Client: The target is lactoylglutathione lyase from an archaeon, possibly one domain of it, and the binder is a nanobody.
Target: MYFEEEDLDSFLKKLKEMNSIEYVHELKEQPWGQRVIRFYDPDMHIIEVGEPMESVVKRLLSEGLPVEETSKRTLMPEEFVRQFL
Starting binder: DVQLQESGGGSVQAGGSLTLSCTASGLINYKHTMGWYRQAPGKERELIATIITPRSIYYKDSVQGRFIITRDNTGDNTKSTVTLQMNRLKPEDTAVYYCNTATLDLGKITWGQGTRVTVSS

Co-folded model of the target and the binder:
Amino acid sequence: MYFEEEDLDSFLKKLKEMNSIEYVHELKEQPWGQRVIRFYDPDMHIIEVGEPMESVVKRLLSEGLPVEETSKRTLMPEEFVRQFL
Amino acid sequence: DVQLQESGGGSVQAGGSLTLSCTASGLINYKHTMGWYRQAPGKERELIATIITPRSIYYKDSVQGRFIITRDNTGDNTKSTVTLQMNRLKPEDTAVYYCNTATLDLGKITWGQGTRVTVSS
Repeated sequence: MYFEEEDLDSFLKKLKEMNSIEYVHELKEQPWGQRVIRFYDPDMHIIEVGEPMESVVKRLLSEGLPVEETSKRTLMPEEFVRQFL
Repeated sequence: DVQLQESGGGSVQAGGSLTLSCTASGLINYKHTMGWYRQAPGKERELIATIITPRSIYYKDSVQGRFIITRDNTGDNTKSTVTLQMNRLKPEDTAVYYCNTATLDLGKITWGQGTRVTVSS
């Protein structure tokens, strides 16, 4: 099961305050730039929470990556990436 | 192994409507986009609409309000279908229309073979 959360750091902080959560892995950045976390629900199903791709594109551009390189890394069309200049 | 099949092209008079369809197999459980590009003779291929996973939609300004992209995953979970409803068609919409998908988990972009749309005056 997959969800998106714009403020993944705040989400993770709340999740850790529960103290009962079993994690598949720590917060991880995927090769396409998306940060994700995976953990188990009470029935031991895997839940994945990741950043929206808009947030990923905005971050890469703000770090100085050109449009073409941001597009290649995220696999988002250049036209989509240009919207966030 | 991702495969795309496009359909729905053809000829129509200006002001008319057409619906394009693209069915993808091999996308189940992967993060992906699905979208439509077009290429007119002598022009570069251009993005016209795409659905960004899981919820954002992009439209090129020249088709905004006339074209509607929708995704339908009903029935068999092994296939994903995207449609492009094209309304108030103009001669400048004449092109070969291509479906594509970017499969993020695989780092792969897959293209359809294209379907021709002709809009006559």
How does the starting design sit?

Consultant: Every structure and every ranking here is computed; nothing has been measured at the bench. Residues are numbered sequentially along each chain. In the model, the binder's CDR1 lies by the target's strands: K31 touches Y2, hydrogen-bonds Q34 and forms a salt bridge with E48, while T33 meets M76. In CDR2, I52 rests against target M76 and F80, P54 meets E4, S56 hydrogen-bonds E54, and Y58 covers E79, F80 and Q83 on a helix. From CDR3, L104 reaches target W32 and M53, and I109 reaches L75. Framework L47 adds contact with P77 and E79. Each candidate is built on the parent, the best design so far, and replaces it only by ranking better.

Client: Take P54->I first. The proline in CDR2 touches only target E4. What happens?

Consultant: The candidate is a better predicted binder and becomes the parent. I54 keeps E4 and adds target Y2, probably because its longer apolar side chain offers more surface to that aromatic ring. Elsewhere, binder K31 now also lies along E48, and D105 meets W32.

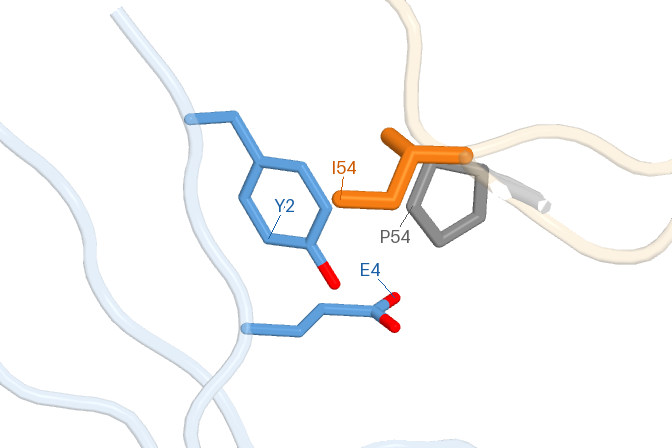
Binder P54->I in close-up, old side chain gray and new one orange, beside target Y2 and E4 in blue. Here and below, any dashes link polar atoms that lie close in one sampled model; the text goes by what most predictions agree on, which may be fewer bonds.

Client: Next is I52->Q/T103->P/G107->D. I52 sits among target M53, M76 and F80; T103 and G107 only graze L75.

Consultant: This one ranks far worse. The model finds no trustworthy placement, so there are no new contacts to read. Polar Q52 is likely a poor match for the apolar patch that I52 fills, but the three changes can't be separated.

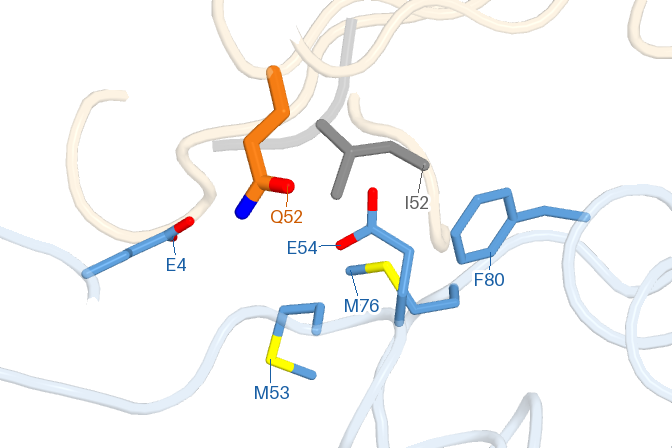
Binder I52->Q, laid onto the earlier design's pose, near target E4, M53, E54, M76 and F80.

Client: And K31->R/R55->N/S56->W? K31 touches Y2 and pairs with E48, R55 grazes E4, and S56 hydrogen-bonds E54, all on the target.

Consultant: By the score, the candidate is far inferior. R31 keeps the salt bridge with E48 and touches Y2 and W32. N55 holds nothing steadily. W56 hydrogen-bonds target E4 and leans on P52 and E54, while binder D105 loses W32. Tryptophan is much bulkier than serine, so crowding around position 56 is a possible cause, though not an isolated one.

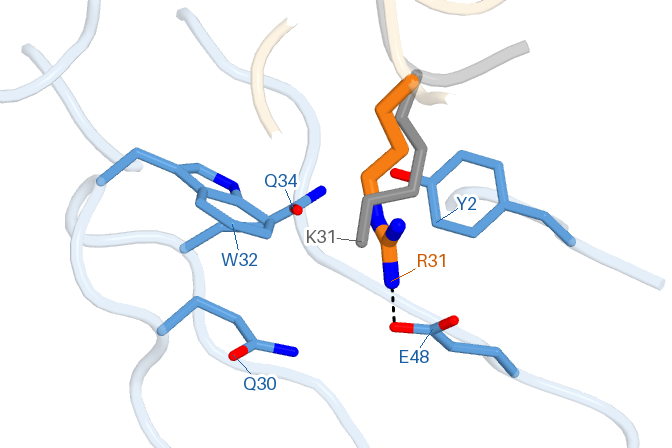
Binder K31->R near target Y2, Q30, W32, Q34 and E48.

Client: What about Y58->S/L104->R/D105->N? Y58 covers target E79, F80 and Q83; L104 touches W32, M53 and L75; D105 lies against W32.

Consultant: The modelled interface deteriorates badly, with no reliable arrangement left to describe. Serine gives up the broad aromatic surface of Y58, and R104 brings charge to a largely apolar spot. Either could contribute; the set doesn't say which.

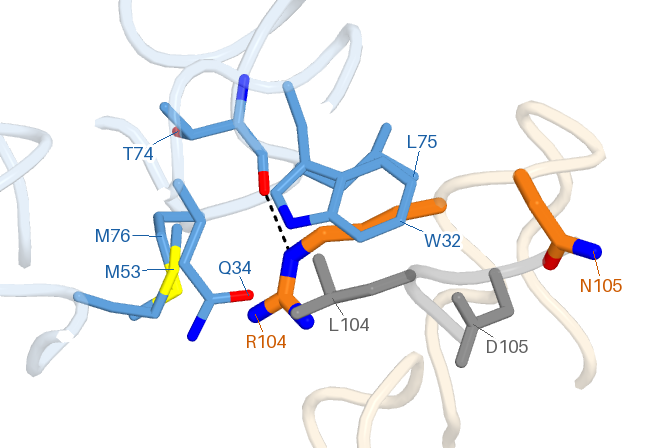
Binder L104->R and D105->N near target W32, Q34, M53, T74, L75 and M76.

Client: Now K31->P/L106->I/G107->R. K31 still has Y2 and its salt bridge with E48, L106 has no steady target contact, and G107 grazes L75.

Consultant: It is superior by the score, and all three changes carry forward. P31 gives up the salt bridge but touches target Y2 and W32. I106 still makes no steady contact. R107's side chain hydrogen-bonds the backbone of target K72 and R73 and lies along L75, a reach glycine lacks. Around them, binder Y30 meets Y2, T53 meets M53 and L104 meets T74, while I52 lets go of M53. The gain belongs to the set, not to any one change.

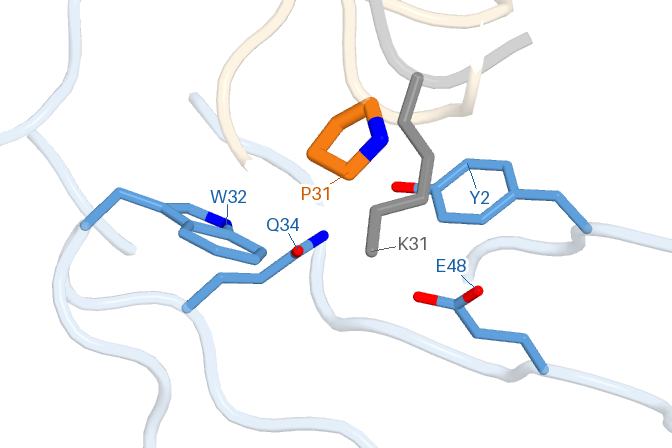
Binder K31->P near target Y2, W32, Q34 and E48.

Client: Then T53->S/D105->R/I109->T. T53 hydrogen-bonds target E4 and touches M53, D105 lies against W32, and I109 brushes L75.

Consultant: The candidate is expected to be a weaker binder. S53 keeps both of its contacts, and T109 has none that last. R105 gains plenty: a hydrogen bond to target Q30, a salt bridge with E48, and contact with W32 and R38. Yet it also sits close to R38, and that like charge may offset the gains. Binder P31 loses Y2 and W32 as well.

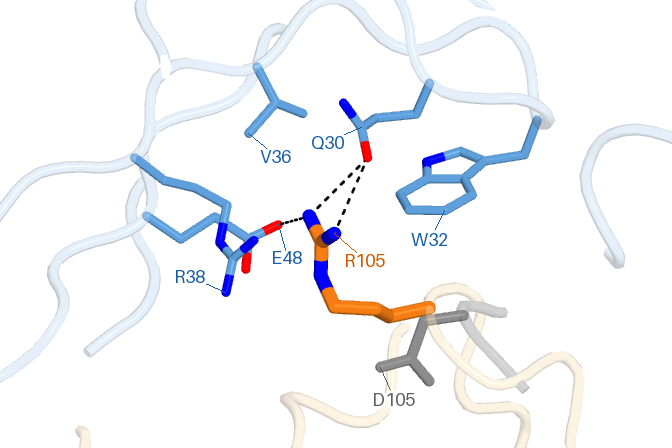
Binder D105->R near target Q30, W32, V36, R38 and E48.

Client: A single change: R107->I. The arginine hydrogen-bonds the backbone of target K72 and R73 and touches L75.

Consultant: It ranks far worse. I107 still touches L75 but cannot make the hydrogen bonds, which is the likeliest reason. Binder A102 gains L75, while L104 loses T74 and M76 and D105 loses W32.

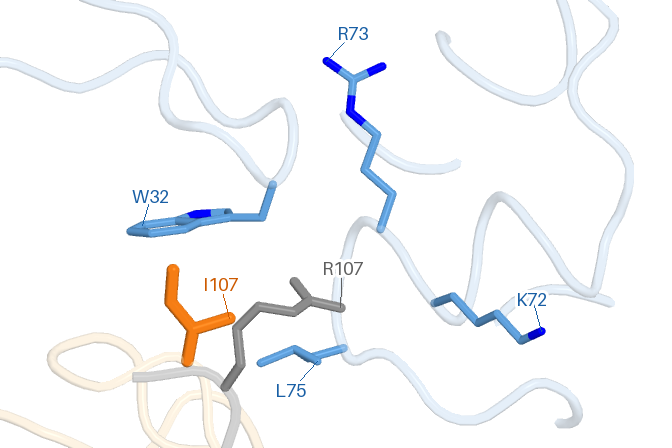
Binder R107->I near target W32, K72, R73 and L75.

Client: How does I28->G/T53->S/D105->R do? I28 has no steady target contact; T53 and D105 are as in the parent, on E4 and M53, and on W32.

Consultant: A poorer predicted binder. G28 still touches nothing steadily, and S53 keeps the hydrogen bond to target E4 but not M53. R105 stays on W32 and pairs with E48, again with its positive charge near R38. That repulsion is a plausible cost, though glycine's flexibility at 28 could also matter.

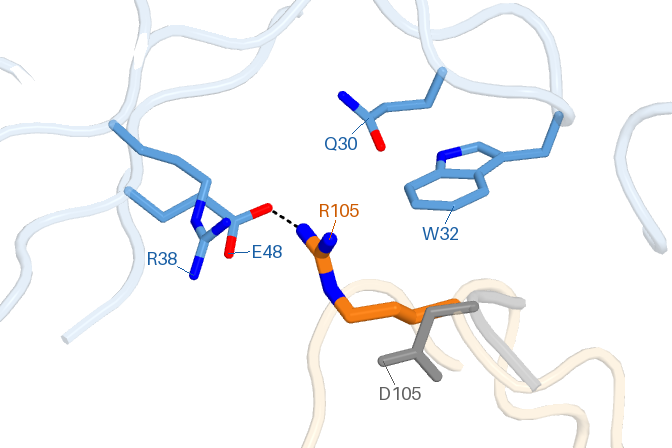
Binder D105->R, in the candidate with I28->G and T53->S, near target Q30, W32, R38 and E48.

Client: I52->L/Y58->R/A102->M next. I52 touches target M76 and F80, Y58 covers E79, F80 and Q83, and A102 brushes L75.

Consultant: The score drops sharply, so this is a much weaker predicted binder, and no contacts can be trusted. Arginine lacks the aromatic ring that Y58 lays on F80, which may be part of it. The other two changes remain possible causes.

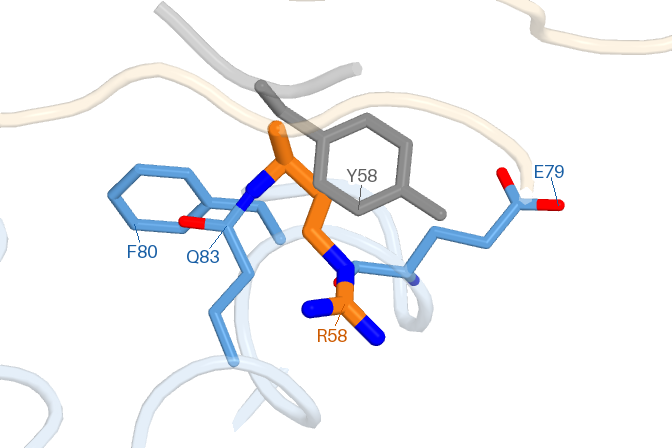
Binder Y58->R near target E79, F80 and Q83.

Client: And two tryptophans at once, Y30->W/S56->A/D105->W? Y30 touches target Y2, S56 hydrogen-bonds E54, and D105 lies against W32.

Consultant: The modelled interface deteriorates heavily and its pose is unreliable. Alanine cannot replace the side-chain hydrogen bond of S56, and the tryptophans add bulk at two places. No single change can be blamed.

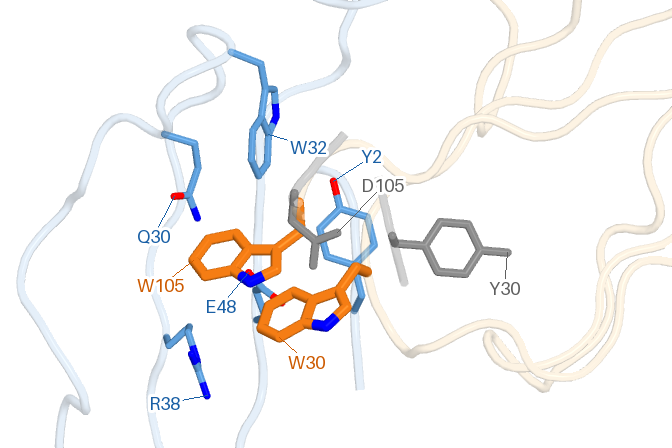
Binder Y30->W and D105->W near target Y2, Q30, W32, R38 and E48.

Client: Back to CDR1 with P31->M alone. The proline touches target Y2 and W32.

Consultant: Inferior by the score. M31 keeps both contacts, and binder I52 picks up M53, but Y30 loses Y2, T53 loses M53 and L104 loses T74. Methionine is far more flexible than proline, so the loop may be held less firmly.

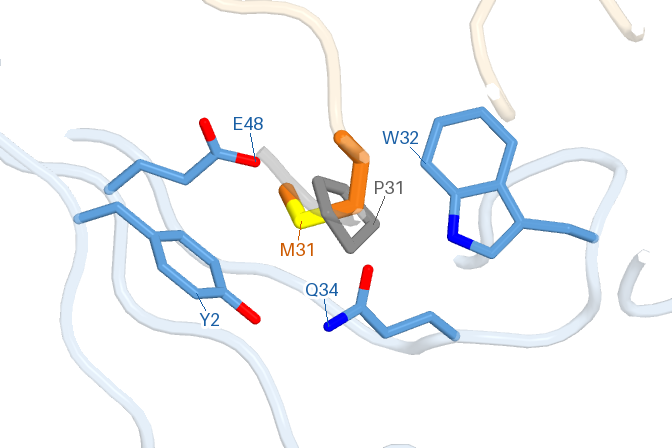
Binder P31->M near target Y2, W32, Q34 and E48.

Client: Y58->E, also alone? The tyrosine covers target E79, F80 and Q83.

Consultant: Far worse in rank, with no dependable pose. Glutamate removes the aromatic surface and places a negative charge near target E79, so both loss of contact and repulsion are likely.

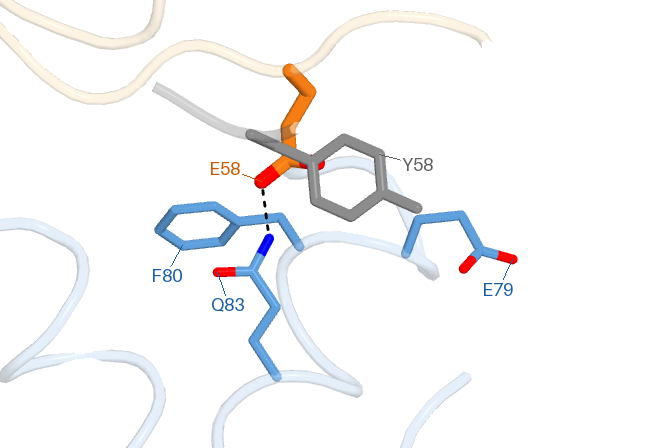
Binder Y58->E near target E79, F80 and Q83.

Client: Does I52->Y change the picture? I52 touches target M76 and F80.

Consultant: Greatly for the worse, by prediction. Y52 meets target E4, M53 and M76 and hydrogen-bonds Q34, but loses F80. Binder T53 moves from M53 to E4, P31 loses Y2, and so does I54. The larger ring probably disturbs its neighbours more than its new contacts repay.

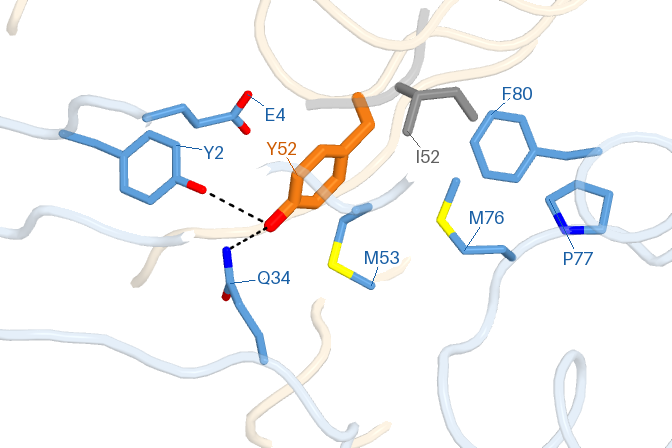
Binder I52->Y near target Y2, E4, Q34, M53, M76, P77 and F80.

Client: P31->A/T33->Y/A102->F. P31 touches target Y2 and W32, T33 touches M76, and A102 grazes L75.

Consultant: The candidate is expected to be a much weaker binder, and the model offers no pose worth interpreting. Two small residues become large aromatic ones, so crowding is plausible, but the loss of P31 is mixed in.

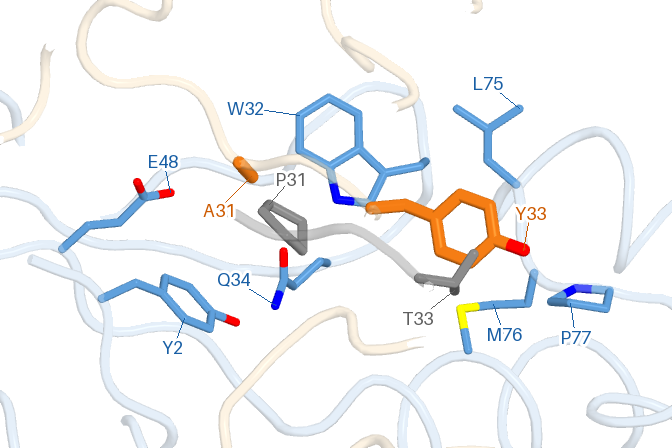
Binder P31->A and T33->Y near target Y2, W32, Q34, E48, L75, M76 and P77.

Client: And P31->S on its own, from the same contacts with Y2 and W32?

Consultant: It ranks far below the parent. S31 holds no steady target contact, as might be expected of a small polar side chain facing two aromatic residues. Binder I52 gains M53, but T33 loses M76, T53 loses M53 and L104 loses T74.

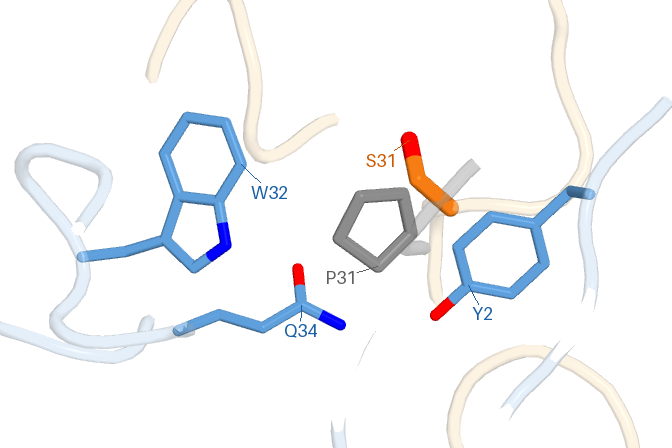
Binder P31->S near target Y2, W32 and Q34.

Client: H32->Y/T53->S/T103->V. H32 has no steady target contact, T53 hydrogen-bonds E4 and touches M53, and T103 grazes L75.

Consultant: The modelled interface improves, and this candidate is the new parent. Y32 still has no steady contact, S53 keeps E4 but drops M53, and V103 still only grazes L75. Binder P31 now reaches M53. These small shifts don't clearly explain the gain, and it can't be assigned to one change.

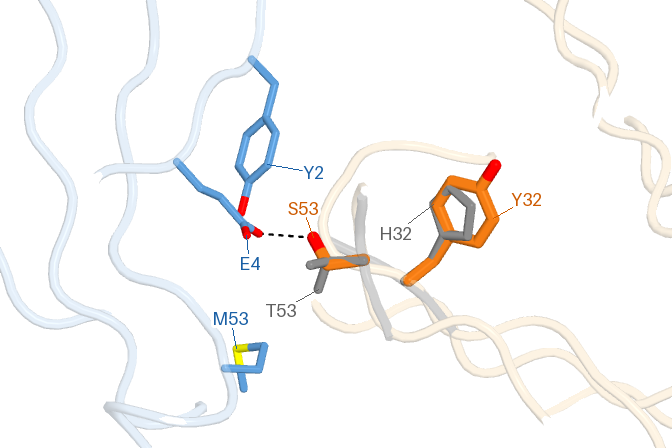
Binder H32->Y and T53->S near target Y2, E4 and M53.

Client: Finally for CDR1, P31->Y. The proline now touches target Y2, W32, Q34 and M53.

Consultant: A far poorer predicted binder. Y31 merely skims Y2, W32 and Q34, binder Y30 loses Y2, and L104 loses M53 and T74. The bulky ring probably fits badly where compact proline sits.

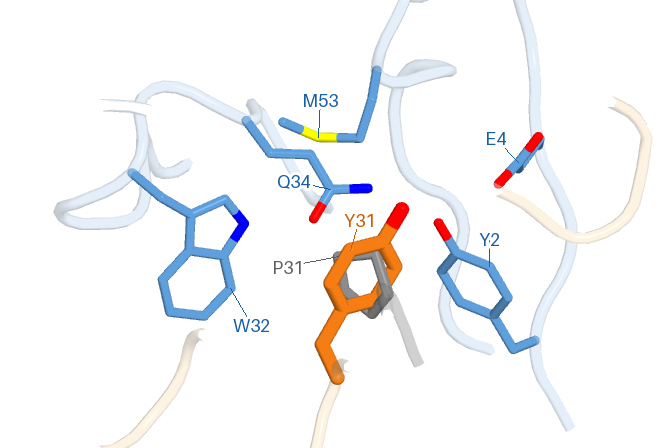
Binder P31->Y near target Y2, E4, W32, Q34 and M53.

Client: Which design comes out on top?

Consultant: The parent from H32->Y/T53->S/T103->V. It ranks far better than the starting design, and its modelled pose is confident.
Final binder: DVQLQESGGGSVQAGGSLTLSCTASGLINYPYTMGWYRQAPGKERELIATIISIRSIYYKDSVQGRFIITRDNTGDNTKSTVTLQMNRLKPEDTAVYYCNTAVLDIRKITWGQGTRVTVSS

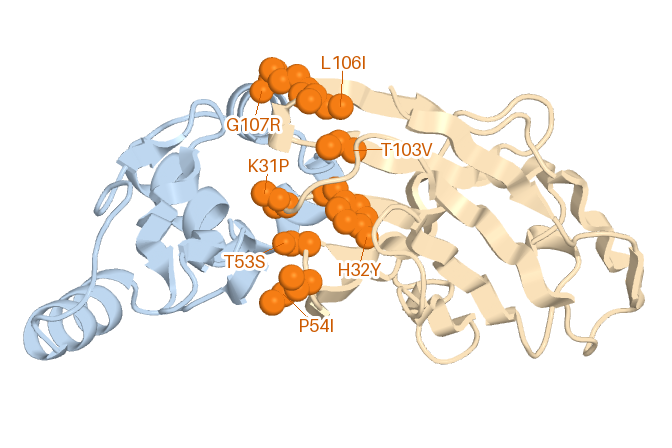
The whole final complex, target pale blue and binder pale orange, with side chains that differ from the start as orange spheres.

Client: So what does this target want from a binder?

Consultant: The predictions favor a compact apolar centre with a few well-placed polar contacts. At binder 31, keep proline against target Y2, W32, Q34 and M53: methionine, serine and tyrosine each rank worse alone. At 52, keep isoleucine against M53, M76 and F80; tyrosine fails alone, while glutamine and leucine fail only in mixed sets. At 54, isoleucine on Y2 and E4 is favored over proline.

At 58, keep the tyrosine on E79, F80 and Q83. Glutamate fails alone, and serine and arginine fail in company. At 107, arginine suits the exposed backbone of K72 and R73; isoleucine loses those hydrogen bonds and ranks far worse.

Other lessons are less certain. L104 suits its mostly apolar surroundings, and S56 suits E54, but their replacements were only tried in sets. D105 on W32 looks safer than arginine, which comes near R38 in both poorer candidates, though never alone. S53 appears in both better and worse candidates, so it is tolerated rather than proven helpful. Above all, avoid judging by contact gains alone: Y52 and R105 both make new ones, and their candidates still rank worse.